Designing a minibinder against a Marinoscillum sulfotransferase domain

The target is a sulfotransferase domain-containing protein from Marinoscillum, and the chain shown may be just one domain of it.

Target sequence: MIITPDFVWTHMAKTGGYSVHRMISLVGDENIQLDPLGGEWSDYRRHEPFWMRSEKCGYDITANKIKVLTIRRLPAWILSFGEFKKREEGFEFDLQELSKGYFKHEKRDMVSGGLSDPGSYDTHHADEALAYYRPETIDHWWKQESLNEDVVCFLGRFYTLTPLQIKQMSCSHENSNEYDRNLGKRFSQRQLEELYHNCPLWSTYEQKVYGSLLV

The site is built from helices and loops that mix aromatic and charged side chains. The binder has 91 residues and initially meets the site through its third helix and tail.

Starting binder: MEEIEREIDELLRRLRRRGVRISVPEELFREFRRYGSGPVVTPDGIEFRQRGRRVRIPLPPESLESPEIRRFLRRLYDLQHMFFARLFGPD

Co-folded model of the target and the binder:
């Protein structure tokens, strides 16, 4: 999470959060609070939703601030998730299973039982991930596909950025995993339709933020 | 892993000493300790979910004014978030 005098942002996974941290760090404002990057399970606080942080603090951390979240095209987010688990944990993923909402892990039953248990929920794991951040409460959105432009434009509302700062922010790159990113090659049209059908919440917010779905 | 389980046990022991009644079936409590499905904090209390089973610890509103119970709830939020982040994080 990043907390500024004017806005708050939290790091939804697989939406470009490392690039956001880098760009905001280039502002050089002492009043910006940055959660640390990386660490053990106890250090995943950077992914914490605003409502949970406020509950733990005993006050509304978002009071008089713009609530910002990053979003990504749903098929790209699913692919990024699968490819990350393959790289980091060695799990081969099946896009058809991911499109149905079952996220593979070495202890699949334990992982699904905490957020989504097939006997407890009928919600796709991607929609559960989005719902966790309470997207109805978000005031402003950054798109992963145009992230550097979106962040620079937004920061310009509160800061007088120098040409050097703008250049450095516009050239910022997130940590990229090497894989084939061609969505038309990775997904059939039927799989895309099924994925969006299974994720009505993500479909609603992707339509709102992008003005379209990839179907 | 064992640190998470030890912390849950300590927090539950502290709640029992304060007279908070905890009726968690022993088998579900073992499954939580072993696999860590994560607690869910609700308006009515604390919920543990495992394979379609639900166990709830009710918390009276006056108990929520206690600094010790708020610290316990804060730890449960931490654990809930760690299970979320394990599934969907860390990047």
């Amino acid at each position: 999470m990043i907390i500024t005098p004017d806005f708050v942002w939290t790091h939804m996974a697989k939406t470009g959060g490392y690039s956001v941290h880098r760009m905001i760090s280039l502002v050089g404002d002492e009043n910006i609070q940055l959660d640390p990057l990386g660490g053990e399970w106890s250090d995943y606080r950077r992914h914490e939703p605003f409502w949970m942080r406020s509950e733990k603090c005993g006050y509304d951390i978002t009071a008089n601030k713009i609530k910002v979240l990053t979003i990504r095209r749903l098929p790209a987010w699913i692919l990024s998730f699968g490819e990350f688990k393959k790289r980091e944990e060695g799990f081969e993923f099946d896009l058809q299973e991911l499109s149905k909402g079952y996220f593979k892990h070495e202890k699949r039953d334990m992982v699904s039982g905490g957020l989504s248990d097939p006997g407890s929920y009928d919600t796709h794991h991607a929609d559960e991930a989005l719902a966790y951040y309470r997207p109805e409460t978000i005031d402003h959105w950054w798109k992963q596909e145009s992230l550097n432009e979106d962040v620079v434009c937004f920061l310009g509302r509160f800061y007088t950025l120098t040409p050097l700062q703008i250049k450095q922010m516009s050239c910022s790159h997130e940590n990229s995993n090497e894989y084939d990113r061609n969505l038309g090659k990775r997904f059939s049209q039927r799989q895309l339709e099924e994925l969006y059908h299974n994720c009505p919440l993500w479909s609603t917010y992707e339509q709102k933020v992008y003005g379209s779905l990839l179907v | 892993m064992e640190e998470i389980e030890r912390e849950i046990d300590e927090l539950l022991r502290r709640l029992r000493r304060r007279g908070v009644r905890i009726s968690v079936p022993e088998e579900l409590f073992r499954e939580f300790r072993r696999y860590g499905s994560g607690p869910v904090v609700t308006p009515d209390g604390i919920e543990f979910r495992q394979r379609g089973r639900r166990v709830r610890i009710p918390l009276p509103p006056e108990s929520l004014e206690s600094p010790e119970i708020r610290r316990f709830l804060r730890r449960l939020y931490d654990l809930q978030h760690m299970f979320f982040a394990r599934l969907f994080g860390p990047d």

At the outset, binder Y77, H81 and F84 lie along a target surface that includes W51, M52, H47 and Y132. Binder D78 forms a salt bridge with target K56, and binder D91 forms another with target K14.

All structures and binding outcomes here come from a predictive model and are not measurements. Each mutant is compared with the reference, the best design so far, beginning with the starting binder.

1. Q: Binder A85, on the third helix, rests against target Y44. What does A85I do?
A: The mutant is predicted to bind better and becomes the reference. I85 reaches target H47 as well as Y44, while a shift in pose takes binder F88 off target W77. The larger nonpolar side chain probably fills space beside the two rings that alanine leaves open.

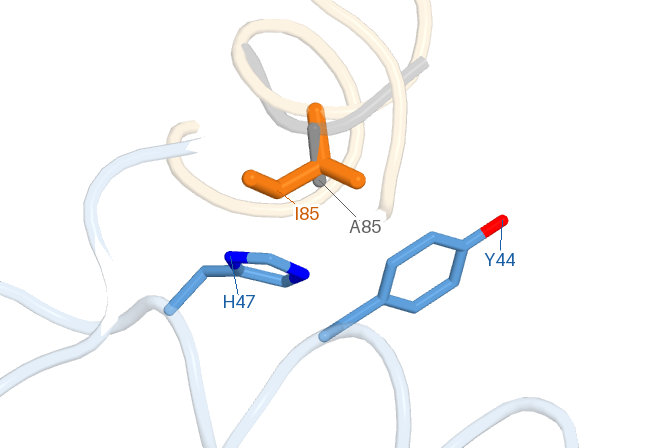
A85I beside target Y44 and H47, with the old side chain in gray, the new one in orange and target residues in blue. Each close-up shows one of several predicted models, with close polar atoms joined by dashes; the text goes by what most predictions agree on, which may be fewer bonds.

2. Q: Binder Y35 sits in a loop and only grazes target G114 and L115. What follows when Y35F removes its hydroxyl?
A: The swap is predicted to be tolerated, with no clear change, and the reference stays. F35 has no lasting contact with the target, and the pose shifts with gains and losses elsewhere. The hydroxyl seems to contribute little in this design.

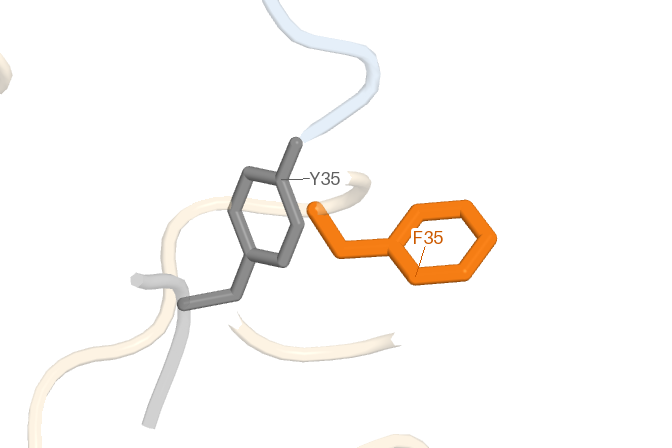
Y35F, with the old binder laid onto the new pose and no target residue near enough to draw.

3. Q: Binder loop residues F32 and G36 have no stable target contact. On the third helix, I85 meets target Y44 and H47, and F88 meets target F81, H125 and A129. How do F32R, G36P, I85M and F88V fare together?
A: By the model, this mutant is more likely to bind, and all four swaps enter the reference. M85 keeps both target rings, whereas V88 only skims its surroundings. R32 brushes target Y121, and P36 brushes target A131. The binder shifts, bringing its S37 onto target E128 and Y132 and its P39 onto target W51. This added loop contact may explain the gain, but no single swap can be credited.

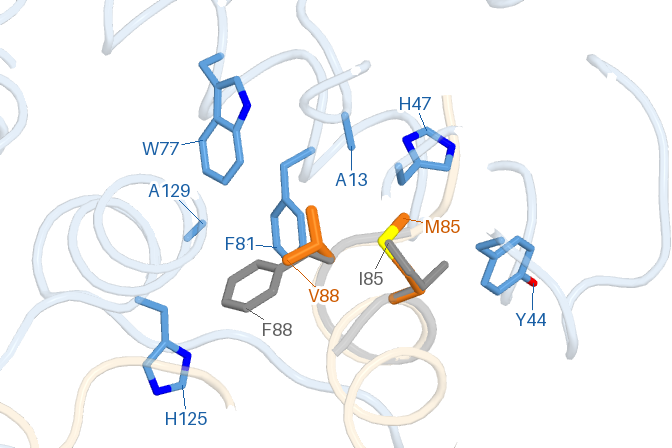
F88V and I85M among target A13, Y44, H47, W77, F81, H125 and A129.

4. Q: Binder loop residue P39 now lies against target W51. What is the effect of P39D?
A: Predicted binding is worse, so proline stays. D39 makes only glancing contact with target W51 and R134, and binder S37 leaves target Y132. A carboxylate, which prefers water, is probably a poorer neighbour for tryptophan than proline's nonpolar ring, and the loop may also lose stiffness.

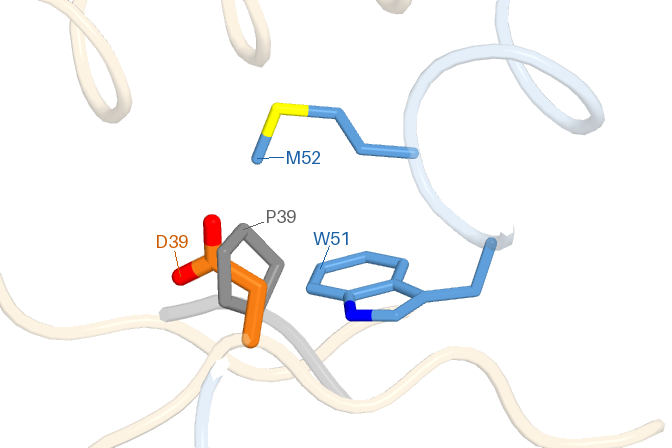
P39D near target W51 and M52.

5. Q: On the binder's third helix, R74 leans on target K56, and the R86 backbone hydrogen-bonds to target K85 and H105. In the tail, the G89 backbone bonds to target K14. What comes of R74W, R86D and G89I?
A: The combination is predicted to be very damaging and is dropped. W74 still meets target K56, but D86 keeps only the H105 bond, and I89 trades the K14 bond for contact with target F84 and K85. Binder S37 and P39 lose their hold too. The tail may need glycine's flexibility, although the other swaps could share the blame.

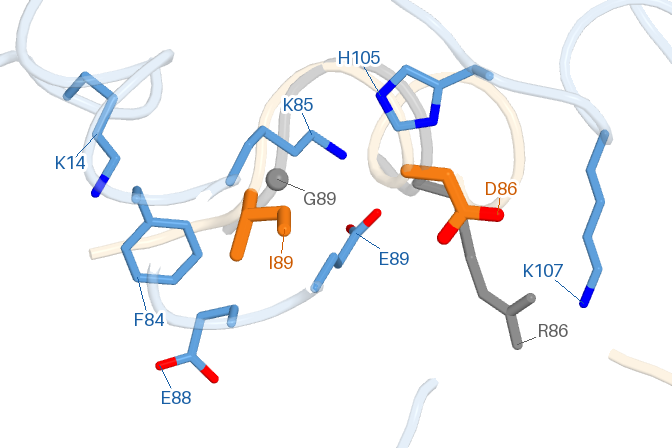
G89I and R86D with nearby target residues, including K14, F84, K85 and H105.

6. Q: Binder G19, in a loop, and M82, on the third helix, have no steady partner in the reference. P39 touches target W51, and V88 sits loosely near target F81 and A129. What about G19S, P39L, M82E and V88F?
A: This mutant is predicted to bind worse and is set aside. F88 settles against target F81, H125 and A129, but L39 only grazes target W51, and binder S37 leaves target E128 and Y132. S19 and E82 find no partner. The lost loop contacts may outweigh what the larger ring adds.

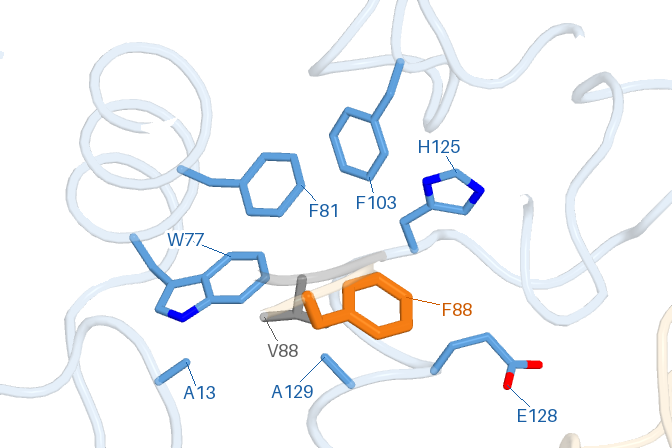
V88F with surrounding target residues, including W77, F81, H125 and A129.

7. Q: Binder H81 nestles among target Y44, H47, E48, M52 and Y132, hydrogen-bonding to Y132 and the Y44 backbone. Along the same helix, F84 meets target A129, Y132 and Y133, M82 has no steady contact, and V88 has only faint ones. What happens with H81R, M82R, F84E and V88F?
A: The model makes binding far less likely, and the reference is kept. The mutant cannot be placed with confidence, so its contacts are unknown. Putting charged side chains in place of two closely fitted rings is a plausible cause.

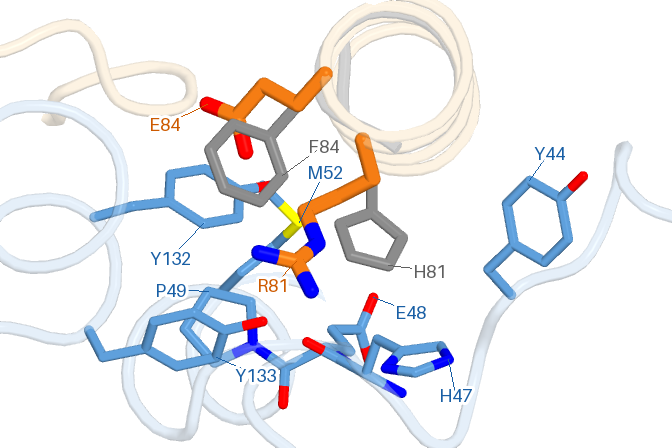
H81R and F84E laid onto the earlier design's pose, near target residues including Y44, H47, M52, Y132 and Y133.

8. Q: Binder M85 lies against target Y44 and H47, while V88 lightly touches a patch that includes target F81 and A129. How does the helix take two aromatic rings, M85F and V88F?
A: Binding is predicted to be much worse, and neither swap is kept. F85 still meets target Y44 and H47, and F88 meets target H125 and A129. However, the pose shifts, separating binder F84 from target Y133, binder L87 from target H105, and binder G89 from target K14. Together the rigid rings may be too bulky for the helix to seat as before.

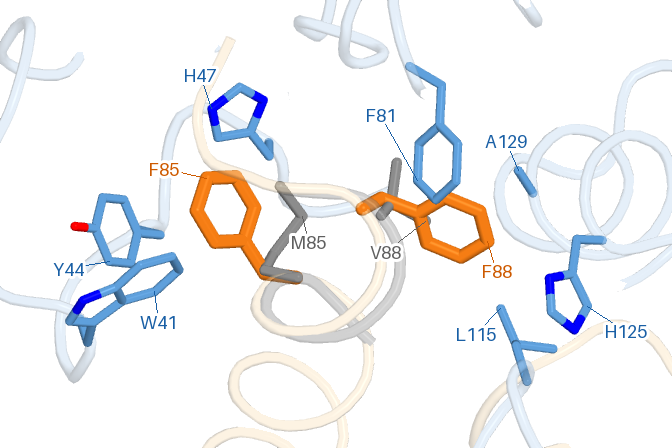
V88F and M85F among target W41, Y44, H47, F81, L115, H125 and A129.

9. Q: Binder R74 touches target K56, H81 bonds to target Y44 and Y132, and G89 bonds to target K14. Where do R74D, H81K and G89Y lead?
A: They are predicted to be severely damaging and are discarded. No reliable pose emerges. Lysine cannot reproduce histidine's flat shape or hydrogen-bonding geometry, which may matter, but so may the loss of the tail glycine or of R74.

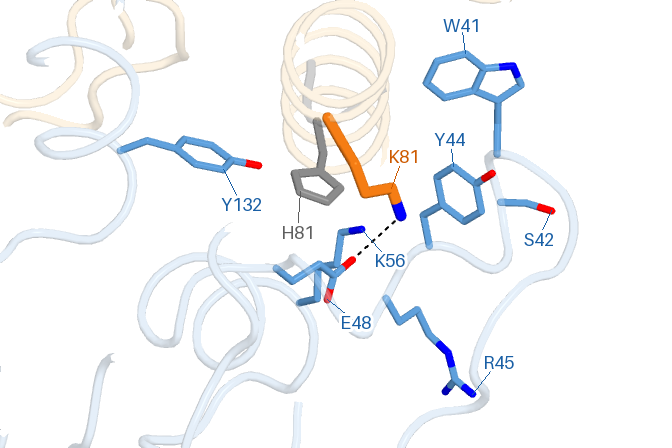
H81K with target W41, S42, Y44, R45, E48, K56 and Y132.

10. Q: Binder E3, on the first helix, has no target partner. D78 pairs with target K56 but lies near the like charge of target E48. H81 bonds to target Y44 and Y132, and the R86 backbone to target K85 and H105. What do E3R, D78A, H81L and R86Y do?
A: The mutant is predicted to bind far worse, leaving the reference unchanged. Again the model finds no trustworthy pose. Leucine cannot form histidine's side-chain hydrogen bonds, and alanine gives up the salt bridge. Replacement of H81 is common to all three mutants that cannot be placed, which implicates it without isolating it.

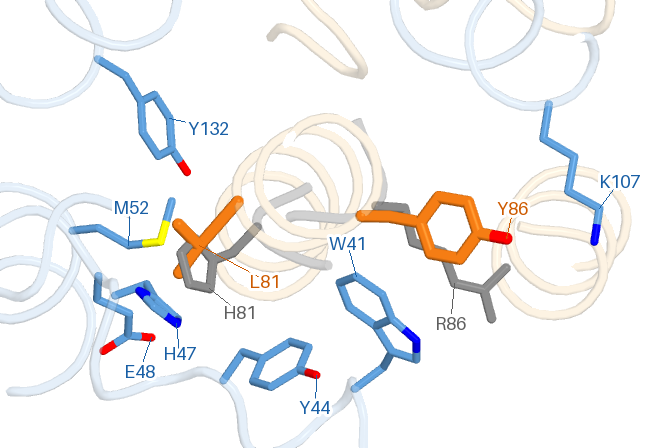
H81L and R86Y with target W41, Y44, H47, E48, M52, K107 and Y132.

11. Q: Binder loop residue P36 brushes target A131, while Q50 on the first strand and L64 on the second helix make no steady contact. What is the result of P36G, Q50Y and L64I?
A: The set is predicted to be advantageous and is carried forward, restoring the original glycine. None of the new residues holds the target, but the pose changes. Binder Y35 replaces S37 against target E128 and Y132, binder P39 leaves target W51, and binder R70 bonds to the backbone of target E55. Glycine may let the loop rearrange, though the other swaps could act through the binder's fold.

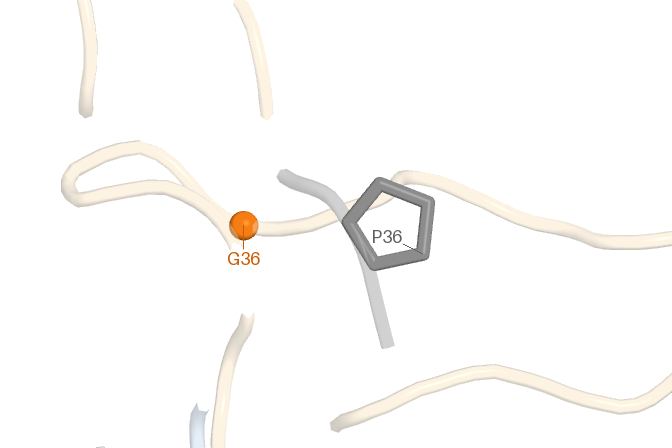
P36G, with the old binder laid onto the new pose and no target residue within drawing range.

12. Q: Neither binder P58, on the second strand, nor F83, on the third helix, has a stable target contact. How do P58F and F83N compare with the reference?
A: Binding becomes more likely, by the model, and both swaps are adopted. F58 makes no steady contact, and N83 just grazes target V111. The backbone of binder D91 gains a bond to target R46, while binder L87 leaves target E106. These small changes do not clearly explain the gain.

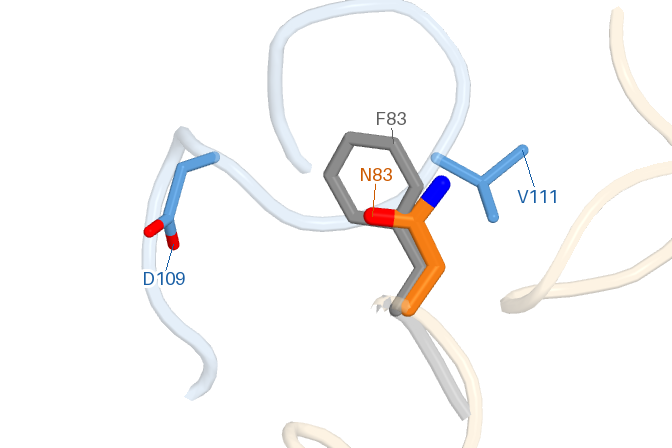
F83N near target D109 and V111.

13. Q: Binder I4, on the first helix, and V55, on the second strand, also lack target partners. What do I4L and V55I bring?
A: They are predicted to be tolerated without benefit, so the reference stands. Neither new residue engages the target. Binder H81 and M82 pick up contact with target Y44, and binder M85 loses target W41, changes that may roughly cancel.

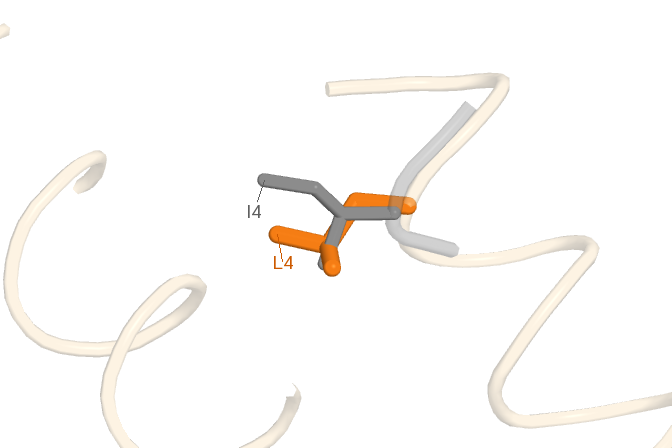
I4L, with no target residue close enough to show.

14. Q: Binder loop residue R34 now lies against target Y121, H125 and E128, with a salt bridge to E128 and a hydrogen bond to the T123 backbone. Binder N83 grazes target V111, and binder F84 meets target A129, Y132 and Y133. What follows from R34N, N83Y and F84Y?
A: The model predicts worse binding, and the swaps are dropped. Y84 keeps the same neighbours and Y83 has no steady contact, while N34 scarcely reaches target E128. Binder Y35 and D91 also lose hydrogen bonds. Short, neutral asparagine probably cannot replace arginine's reach and charge, although its effect is not tested alone.

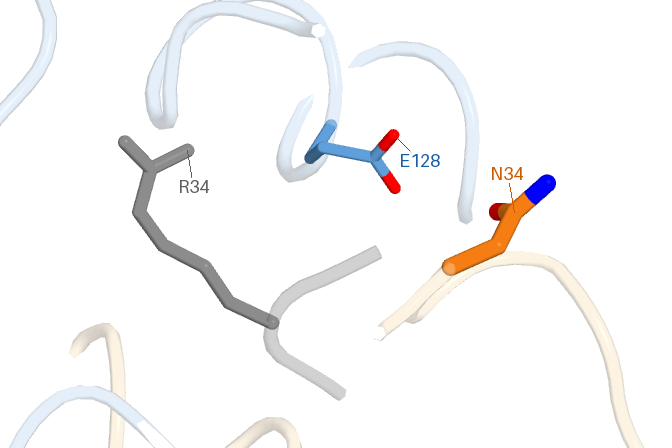
R34N near target E128, with the old binder laid onto the new pose.

15. Q: Binder R49, on the first strand, has no target partner, D78 pairs with target K56, and F84 rests on target A129, Y132 and Y133. How do R49M, D78H and F84I turn out?
A: This mutant is much less likely to bind, by the model, and is not kept. M49 finds no partner, H78 only brushes target S42 and K56, and I84 meets target L115 and Y132 but misses A129 and Y133. Binder R34 loses target Y121, T123 and H125 as the pose shifts. Losing the salt bridge and the broad aromatic face could both contribute.

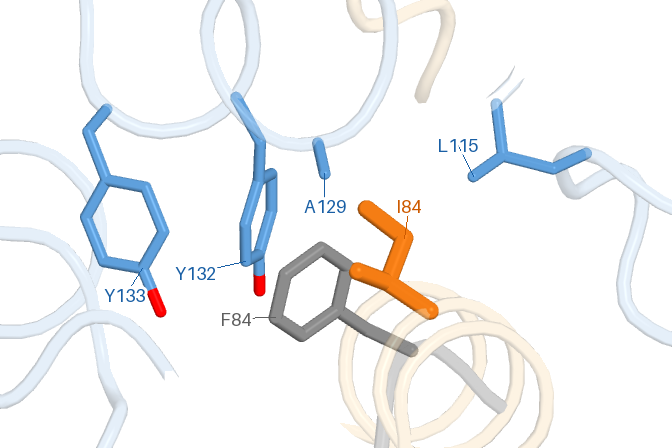
F84I among target L115, A129, Y132 and Y133.

16. Q: Binder I4 makes no steady target contact from the first helix. What does I4L do alone?
A: Predicted binding is about the same, and isoleucine stays. L4 does not engage the target either, so a similar nonpolar side chain presumably serves equally well.

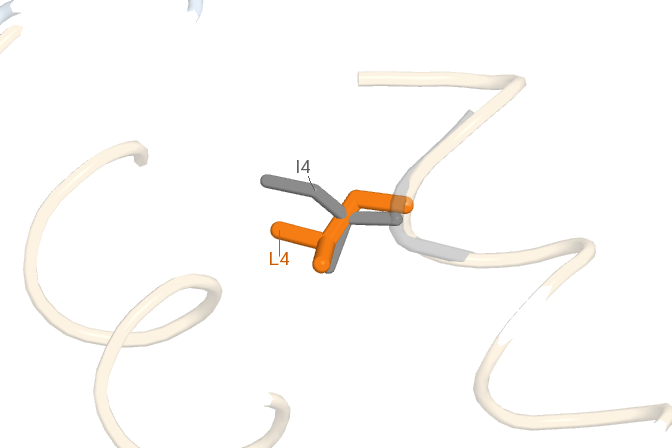
The single swap I4L, with no target residue near enough to draw.

17. Q: Binder loop residue E31 grazes target Y121. On the third helix, R74 touches target K56, Y77 spans target W51, M52, E55 and K56, and M82 now meets target W41 and S42. What about E31K, R74K, Y77K and M82L?
A: The set is predicted to be damaging and is left behind. K31 forms a salt bridge with target D122, K74 keeps target K56, and L82 moves to target Y44. K77 pairs with target E55 but gives up W51 and M52, and binder M85 loses target W41. The new charge pairs may not repay the lost nonpolar contact.

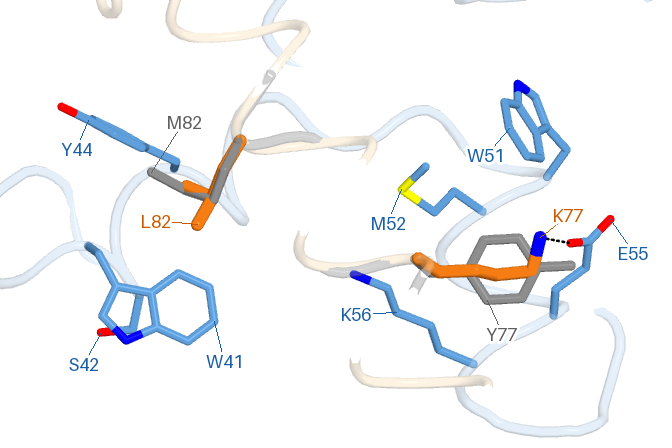
Y77K and M82L with target W41, S42, Y44, W51, M52, E55 and K56.

18. Q: Binder I57, on the second strand, has no lasting target contact. What happens when I57V trims it by one carbon?
A: The swap is predicted to be tolerated, with no evident gain, and the reference remains. V57 also has no target partner, and the fold probably absorbs the small difference.

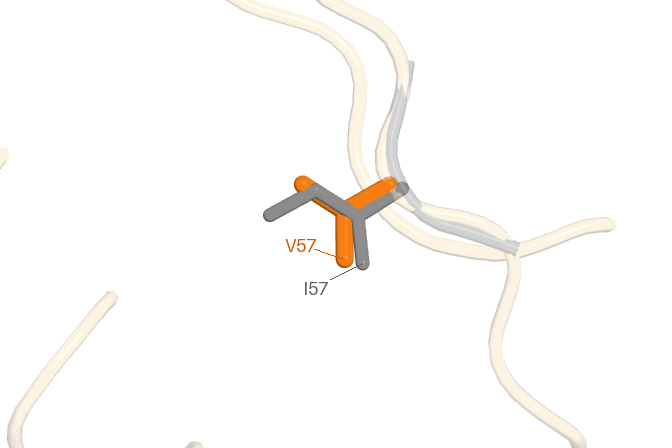
I57V, with no target residue in drawing range.

The best design is mutant 12, which is predicted to bind far better than the starting binder. It differs from the start by F32R, Q50Y, P58F, L64I, F83N, A85M and F88V.

Final binder: MEEIEREIDELLRRLRRRGVRISVPEELFRERRRYGSGPVVTPDGIEFRYRGRRVRIFLPPESIESPEIRRFLRRLYDLQHMNFMRLVGPD

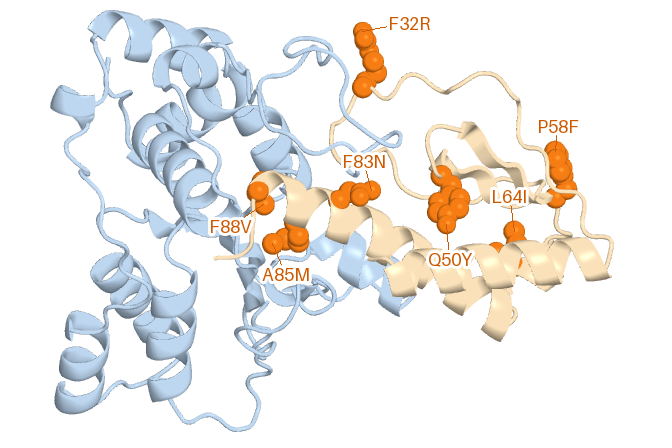
The whole final complex, with the target in pale blue, the binder in pale orange and side chains that differ from the start as orange spheres.

What does this target want from a binder? The predictions favor a helix that presents rings at positions 77, 81 and 84. Binder Y77 covers target W51 and M52, H81 hydrogen-bonds to target Y132 and the Y44 backbone, and F84 lies on target A129, Y132 and Y133. They also favor an acid at binder position 78, facing target K56, and a medium-sized nonpolar residue such as isoleucine or methionine at 85, against target Y44 and H47. Only A85I shows a predicted gain on its own, so the other preferences are inferred from contacts and grouped swaps.

Around that helix, the predictions favor a loop that offers arginines at 32 and 34 to target D122 and E128, with binder Y35 against target Y132. They also favor keeping the binder's G89, P90 and D91 tail, which hydrogen-bonds around target K14. They weigh against replacing binder H81, placing an acid at 39, putting phenylalanines at both 85 and 88, adding bulk at 89, or trading the ring at 77 or 84 for a charged side chain.